# Side-chain choices in a minibinder for a DUF4304 protein

A proline projected from a surface loop of the target, a DUF4304 domain-containing protein from Betaproteobacteria, and the first helix of a 73-residue minibinder lay against its ring. Every structure and binding outcome described here was computed, and none was measured.

Target sequence: MNAKEKLLQKLSSLDSSGGIHRIHTALADAGFKYKGPANSQTLLYYFRSGGQEIGIAAIRGSPAVLSFPASFWRGRSSLGAALSKASCFYIEPEDCVSSSQYSAGQLRITTSSIEILLSIINEIIVPEAQEAGAQAWAN

Starting binder sequence: MTKKVRKEIEKVIEIGFMIGDEDALTGDLKGLVKNALDIDASEQLKELKEKIKKGDVSKEEVFDVMREVIDNN

Folding the sequences together gives this model.
Amino acid sequence: MNAKEKLLQKLSSLDSSGGIHRIHTALADAGFKYKGPANSQTLLYYFRSGGQEIGIAAIRGSPAVLSFPASFWRGRSSLGAALSKASCFYIEPEDCVSSSQYSAGQLRITTSSIEILLSIINEIIVPEAQEAGAQAWAN
Amino acid sequence: MTKKVRKEIEKVIEIGFMIGDEDALTGDLKGLVKNALDIDASEQLKELKEKIKKGDVSKEEVFDVMREVIDNN
Repeated sequence: MNAKEKLLQKLSSLDSSGGIHRIHTALADAGFKYKGPANSQTLLYYFRSGGQEIGIAAIRGSPAVLSFPASFWRGRSSLGAALSKASCFYIEPEDCVSSSQYSAGQLRITTSSIEILLSIINEIIVPEAQEAGAQAWAN
Repeated sequence: MTKKVRKEIEKVIEIGFMIGDEDALTGDLKGLVKNALDIDASEQLKELKEKIKKGDVSKEEVFDVMREVIDNN
């Protein structure tokens, strides 16, 4: 088992919600690659463009968190709007981890948050990241 | 440091700067050197975290801090 698979197994085993596995499946099925050292707590999801790896989502452990890399999401208003709405209407305040400190934010992965997180992934993250990747290929 | 540990540190630093999350970055570095080398870098990483939050440090400087931490233990 390679380093990224060991890390995914470790993070999933510490996550009683099953949300990490579901998020991984959504991103992997959408075609994103992932990486992270086995001795870390962060799993990065990315696509390649012009020899560069572009990070579009990250899973952290302890606590289980979905993070949105600032390098890609800074200035992309669709994600910011969705996170703001989710924080206000769909996610308990204790599940909003430091989202206001970064333009992209991050949210806890819990039984109560997982459905809205998957909605954000499938409706915003995946389409915008796939479009960005497709645009790179067109050039 | 070993080639494996060096590569893991470089990867953690690269990922952390992509995300822009000083807690994730310093937490991953702390855990890495504790698990791989049994080194407690809590104090050094506390100082580094504040610099990262302010944007006052490069990836190369973060790596140099970790090299110094490992070399002094």

Binder residues E8, K11 and V12 surrounded that proline, P37. Farther along helix 1, I15, M18 and I19 covered a patch including target L44, A58 and P69. From helix 2, A24 met target R60, and D28 hydrogen-bonded to target Q41 and T42. Each mutant was made from the best design so far, called the incumbent, and compared with it.

## 1. V12L, M18K and E22N

With V12L, M18K and E22N in place, the binder was predicted to underperform the starting design by a wide margin. No reliable bound arrangement emerged. V12 had rested on target P37 and M18 on target L44, so added bulk at the first or charge at the second may have spoiled a nonpolar fit.

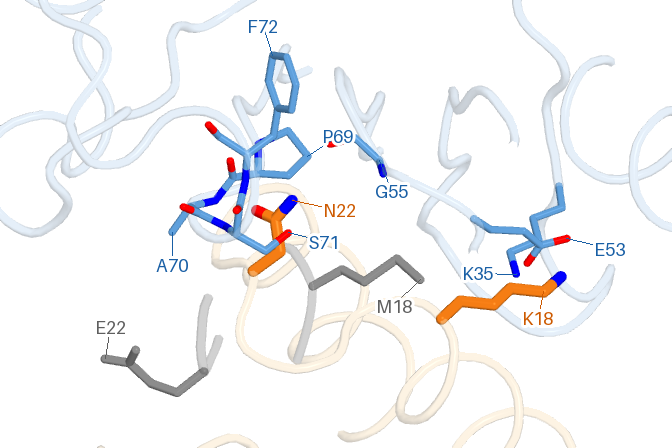
M18K and E22N are overlaid on the earlier pose near target K35, E53 and S71, with old side chains gray, new ones orange and target residues blue. In every panel, a dashed line is a polar contact in that particular model; some don't hold up in repeat predictions, and the text doesn't count them.

## 2. E22P

Predicted affinity after E22P stood about level with that of the incumbent, which was retained. Neither glutamate nor proline kept a lasting contact with the target. Position 22 lay at the start of helix 2, where proline is usually easy to accommodate.

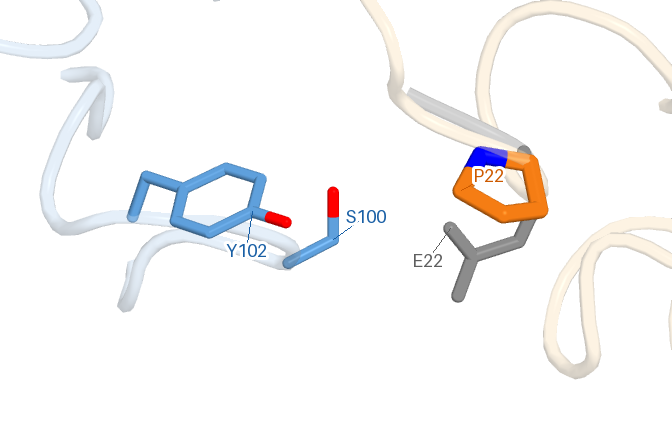
E22P is shown with target S100 and Y102.

## 3. I19F

The computed binding outcome for I19F, relative to the incumbent, was a large loss. Isoleucine had fitted against target A58 and P69 while its backbone bonded to that of target A70. The mutant could not be placed with confidence, suggesting that a rigid aromatic ring suited this space poorly.

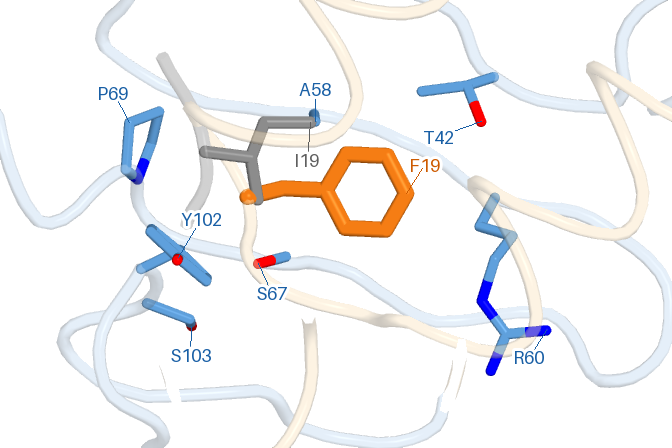
I19F is shown among target A58, R60, S67 and P69.

## 4. D21N, D23T and G31I

When D21N, D23T and G31I were modeled, they appeared to enhance binding greatly, and this mutant became the incumbent. In helix 2, G31 had only grazed target N39, whereas I31 packed against target Q41, and binder N35 now settled on N39. Positions 21 and 23 remained at the fringe of the interface.

Isoleucine offers more packing surface than glycine and favors a helix more, which could explain the gain. The removal of two negative charges came with it, however, so no single edit could be credited.

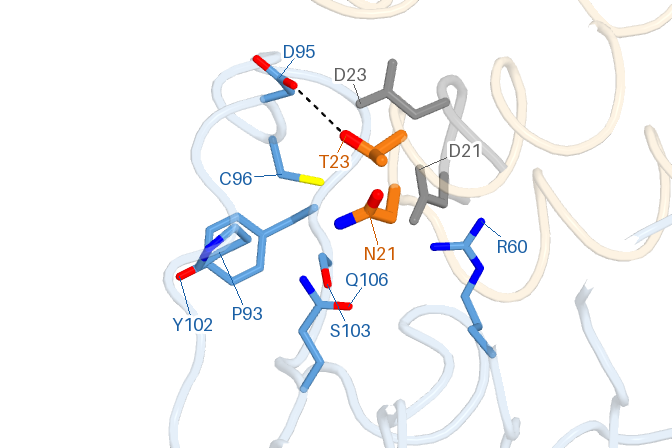
D21N and D23T are shown with target R60, Y102, S103 and Q106.

## 5. M18E, I31N and L32I

Computed against the incumbent, M18E, I31N and L32I were strongly negative for binding, leaving no dependable pose. M18 had lain on target L44 and I31 on target Q41, while L32 only brushed target N39. Making two packing side chains polar was a plausible cause.

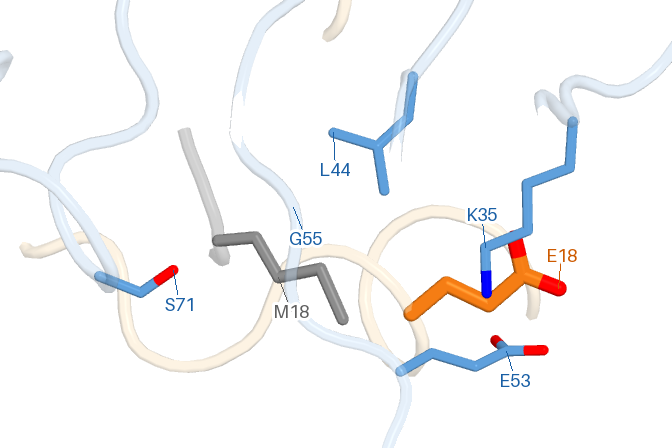
M18E is overlaid on the earlier pose beside target L44, E53 and G55.

## 6. M18E, I19V and N21D

With M18E, I19V and N21D, the binder was expected to bind far less tightly. E18 still touched target L44 and bonded to the backbone of target G55, V19 still met target A58, and D21 in the binder's loop gained a salt bridge to target R60.

However, the backbone bonds from positions 18 and 19 to target A70 and S71 disappeared, as did the hold of binder E8 on target P37 and N39. The new polar contacts apparently could not repay losses at both ends of helix 1.

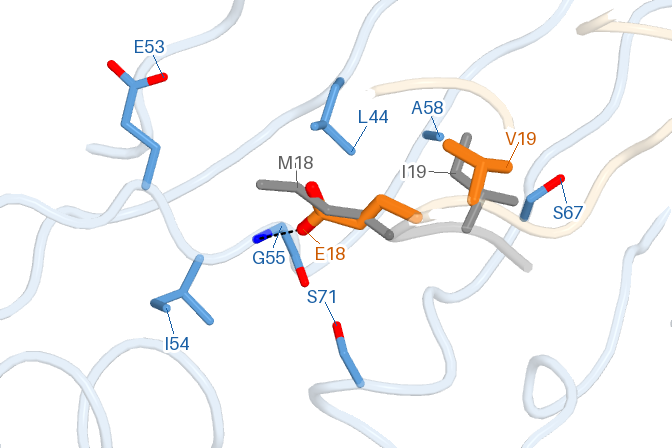
M18E and I19V are shown with target L44, G55, A58 and S71.

## 7. E8G, G20S and L32G

Carrying E8G, G20S and L32G, the binder fell far short of the incumbent in prediction, and its position became uncertain. E8 had packed on target P37 and hydrogen-bonded to target N39, while G20 shared a backbone bond with target S103. New glycines may have loosened both helices, and serine may have strained the loop between them.

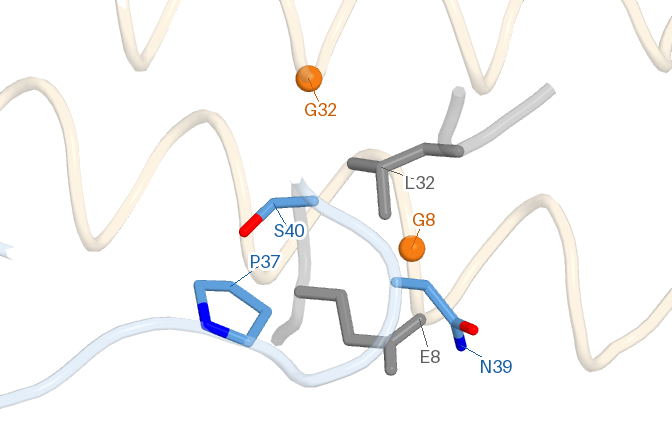
E8G and L32G are overlaid on the earlier pose near target P37, N39 and S40.

## 8. E8K, M18Y and E22R

Modeled affinity after E8K, M18Y and E22R stood far below that of the incumbent. No trustworthy complex was available to explain it. Lysine may have forfeited the bond from E8 to target N39, and tyrosine may have been too rigid to follow methionine across target L44. E22 had held no stable contact to lose.

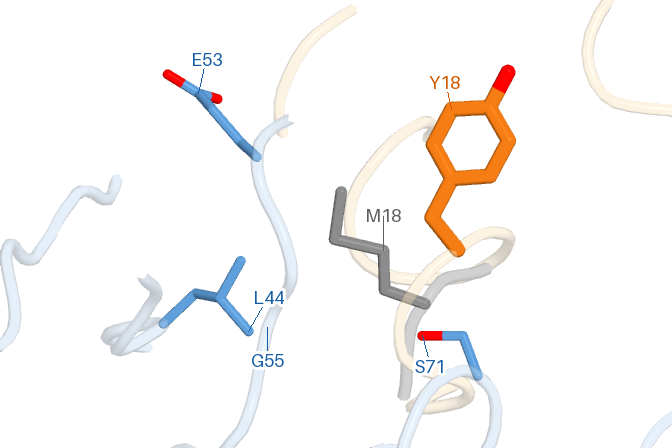
M18Y is overlaid on the earlier pose beside target L44, E53 and S71.

## 9. K11E

For K11E, the predicted binding outcome was a gain over the incumbent, and the edit was carried forward. Lysine had packed on target P37 alone, whereas glutamate also reached target G36. Binder E14 also no longer sat close to the like charge of target E53.

Removing a positive charge near target K35 may have helped as well, although no salt bridge from E11 appeared.

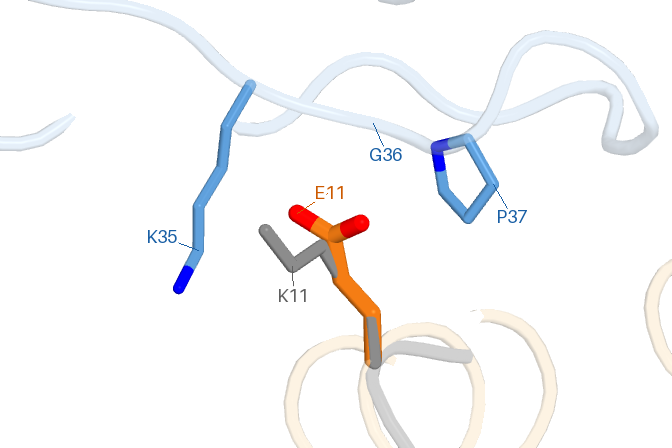
K11E is shown with target K35, G36 and P37.

## 10. I19E, I31G and K53E

In the model, I19E, I31G and K53E appeared to impair binding severely, and no clear pose remained. Burying a carboxylate against target A58 and P69 would probably have been costly. Glycine also removed the side chain that had met target Q41, and the helix 3 edit put an acid where K53 had touched target D95.

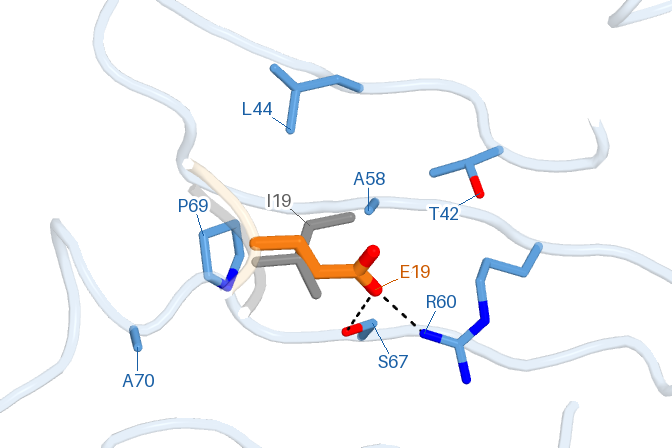
I19E is shown among target L44, A58, R60 and P69.

## 11. E22P, T23D and L32I

The computed comparison of E22P, T23D and L32I with the incumbent was positive for binding, and all three edits were kept. I32 packed against target N39, which leucine had scarcely reached. P22 and the restored D23 made no persistent target contact, giving up glancing ones with target D95, C96 and R60.

Closer packing was one possible cause. Proline and aspartate also suit the first turn of a helix, although E22P alone had made little difference in an earlier background.

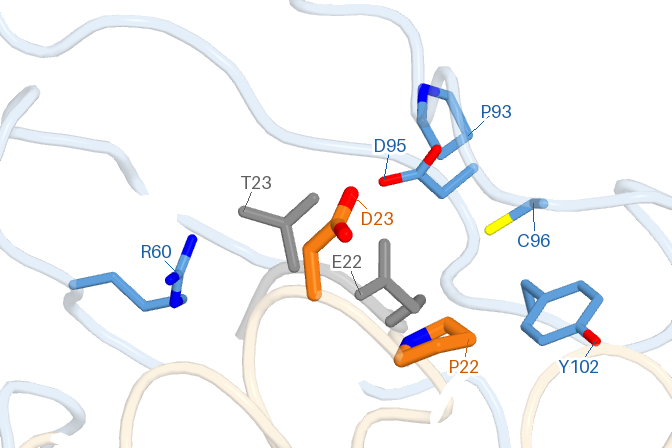
E22P and T23D are shown with target R60, D95 and C96.

## 12. E11L, I19V and D28E

With E11L, I19V and D28E, the binder was expected to bind less tightly. L11 added contact with target K35, and E28 added a bond to the backbone of target T42. Against this, the shorter V19 lost its packing on target A58 and P69, binder I31 left the target loop at N39 to Q41, and binder E14 again approached target E53, albeit with a salt bridge to K35. The lost packing seemed to outweigh the additions.

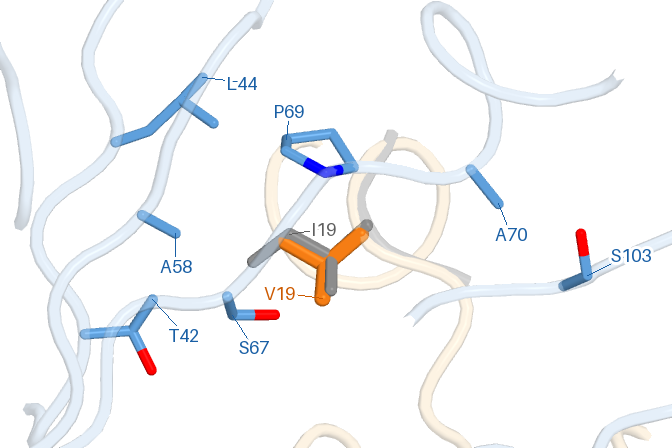
I19V is shown with target A58, P69 and A70.

## 13. I15E, A24G and I31G

With I15E, A24G and I31G in place, the binder was predicted to trail the incumbent badly and found no convincing position. All three original side chains had packed on the target: I15 on K35 and L44, A24 on R60, and I31 on N39 to Q41. The mutant probably suffered from lost nonpolar surface and a more flexible helix 2.

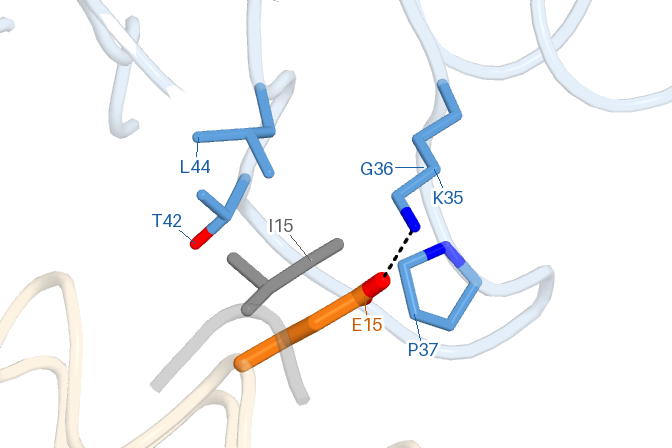
I15E is shown with target K35, P37 and L44.

## 14. G20Q

Computed affinity after G20Q stood far below that of the incumbent. Glycine had only skimmed target Q101 to S103, while glutamine packed on target A70 and Y102 and hydrogen-bonded to target R74. Elsewhere, binder I31 lost target S40 and binder N35 lost its packing on target N39.

Glycine permits backbone angles that other residues resist, so a side chain in this loop may have shifted helix 2 out of its best alignment.

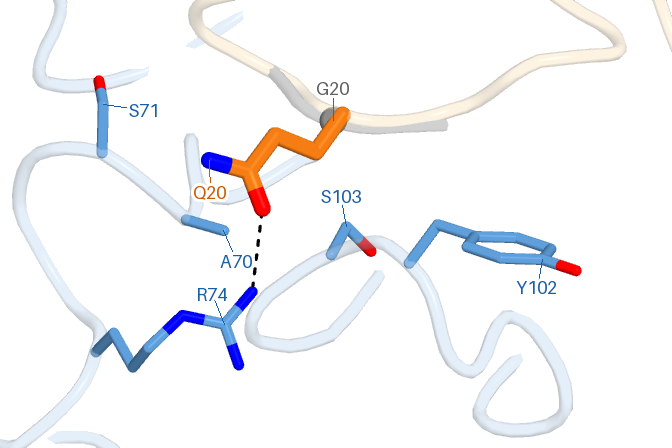
G20Q is shown with target A70, R74 and Y102.

## 15. E11D, M18A and I19Y

The predicted result of E11D, M18A and I19Y, set beside the incumbent, was a large loss of binding. The complex was too uncertain for new contacts to be read. Shorter side chains may have failed to reach target P37 and L44, while tyrosine, like phenylalanine before it, may have crowded target A58 and P69.

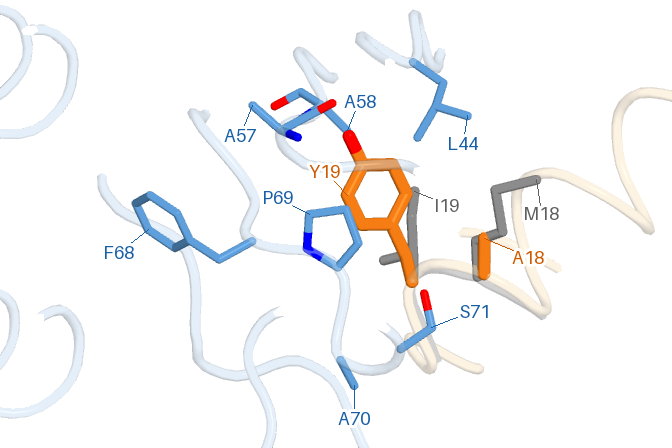
I19Y and M18A are overlaid on the earlier pose near target L44, A58 and P69.

## 16. A24S, D28L and K54R

Modeled together, A24S, D28L and K54R appeared to weaken binding sharply. L28 lay against target T42 but could not reproduce the hydrogen bonds from aspartate to that residue and the backbone of target Q41. S24 kept only a faint contact with target R60, and position 54 lost its light touch on target Q101 and Y102. Helix 1 also gave up packing on target K35 and G36. The missing hydrogen bonds were a likely contributor.

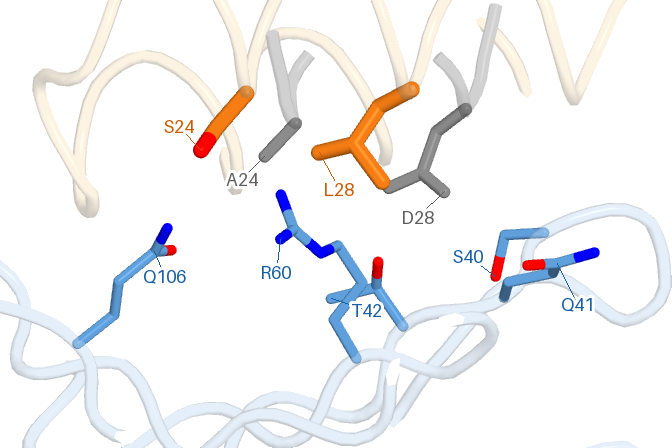
D28L and A24S are shown with target Q41, T42 and R60.

## 17. E11A, I19W and I52V

Computed against the incumbent, E11A, I19W and I52V proved strongly unfavorable for binding. Tryptophan spread across target T42, A58, R60, S67 and P69, but the backbone-to-backbone bonds from positions 18 and 19 to target A70 and S71 were lost. A11 no longer reached target G36, and position 52 stayed out of the interface. The large ring may have wedged the helix end away from its backbone partners.

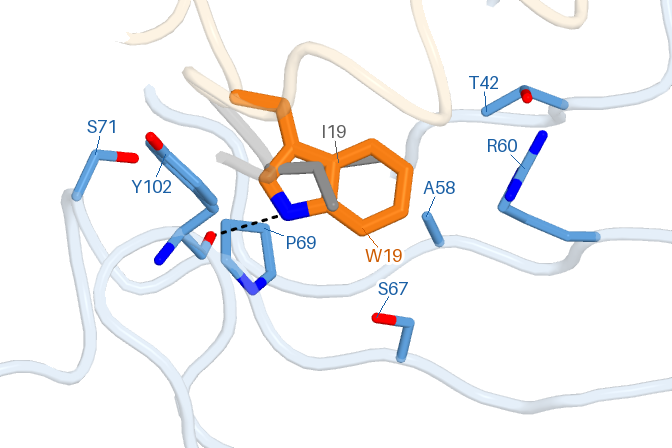
I19W is shown among target A58, R60, P69 and Y102.

## 18. E8F, K53Y and K54H

With E8F, K53Y and K54H, the binder was expected to bind much less tightly, and its placement was unresolved. The two helix 3 lysines had made only marginal contact around target Y102. Suspicion therefore fell on position 8, where phenylalanine could not hydrogen-bond to target N39, although that edit was never tested alone.

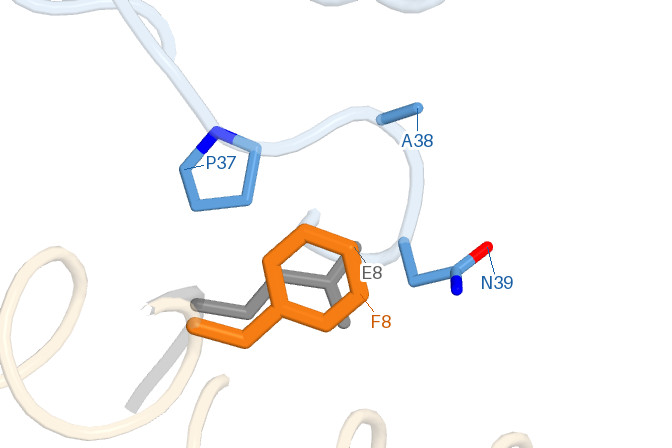
E8F is shown with target P37, A38 and N39.

## 19. I15D

With I15D in place, the binder was predicted to underperform the incumbent. Aspartate still touched target L44 and exchanged packing on target K35 for a salt bridge. New hydrogen bonds formed elsewhere, to target G36 and R60, while binder M18 lost contact with target E53. Stripping water from a carboxylate beside a leucine probably cost more than these bonds returned.

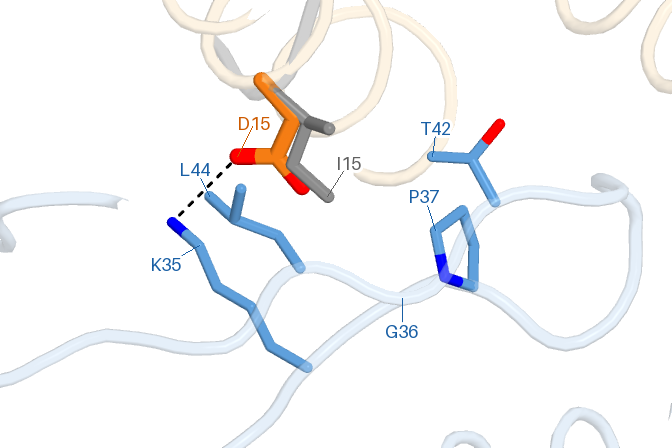
I15D is shown with target K35, T42 and L44.

## The final design and what the target favored

The best design was mutant 11, which was predicted to bind far better than the start and had a confidently modeled interface. Its net edits were K11E, D21N, E22P, G31I and L32I.

Final binder sequence: MTKKVRKEIEEVIEIGFMIGNPDALTGDLKIIVKNALDIDASEQLKELKEKIKKGDVSKEEVFDVMREVIDNN

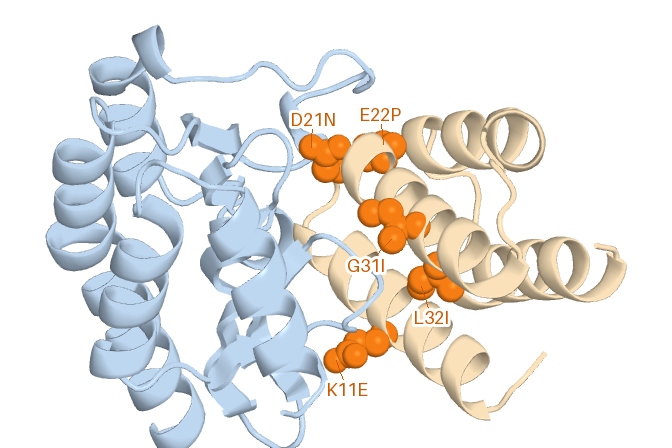
The final complex is shown with the target pale blue, the binder pale orange and the side chains that differ from the start as orange spheres.

Along helix 1, the predictions favored nonpolar side chains of moderate size: I15 and M18 over target L44, and I19 against target A58 and P69, with the helix end hydrogen-bonded to the backbone of target A70 and S71. Around target P37 they favored glutamate at position 11, alongside V12 and an E8 that bonded to target N39. In the binder's loop, glycine was preferred at position 20.

On helix 2, the favored design set A24 against target R60, used D28 to hydrogen-bond to target Q41 and T42, and packed I31, I32 and N35 onto the target loop around N39. These preferences were less certain because they rested on combined edits or on contacts alone.

The predictions argued against aromatic rings at position 19, charges on the nonpolar patch and new glycines within the helices. Added salt bridges or broader contact did not compensate when existing packing or backbone bonds were given up.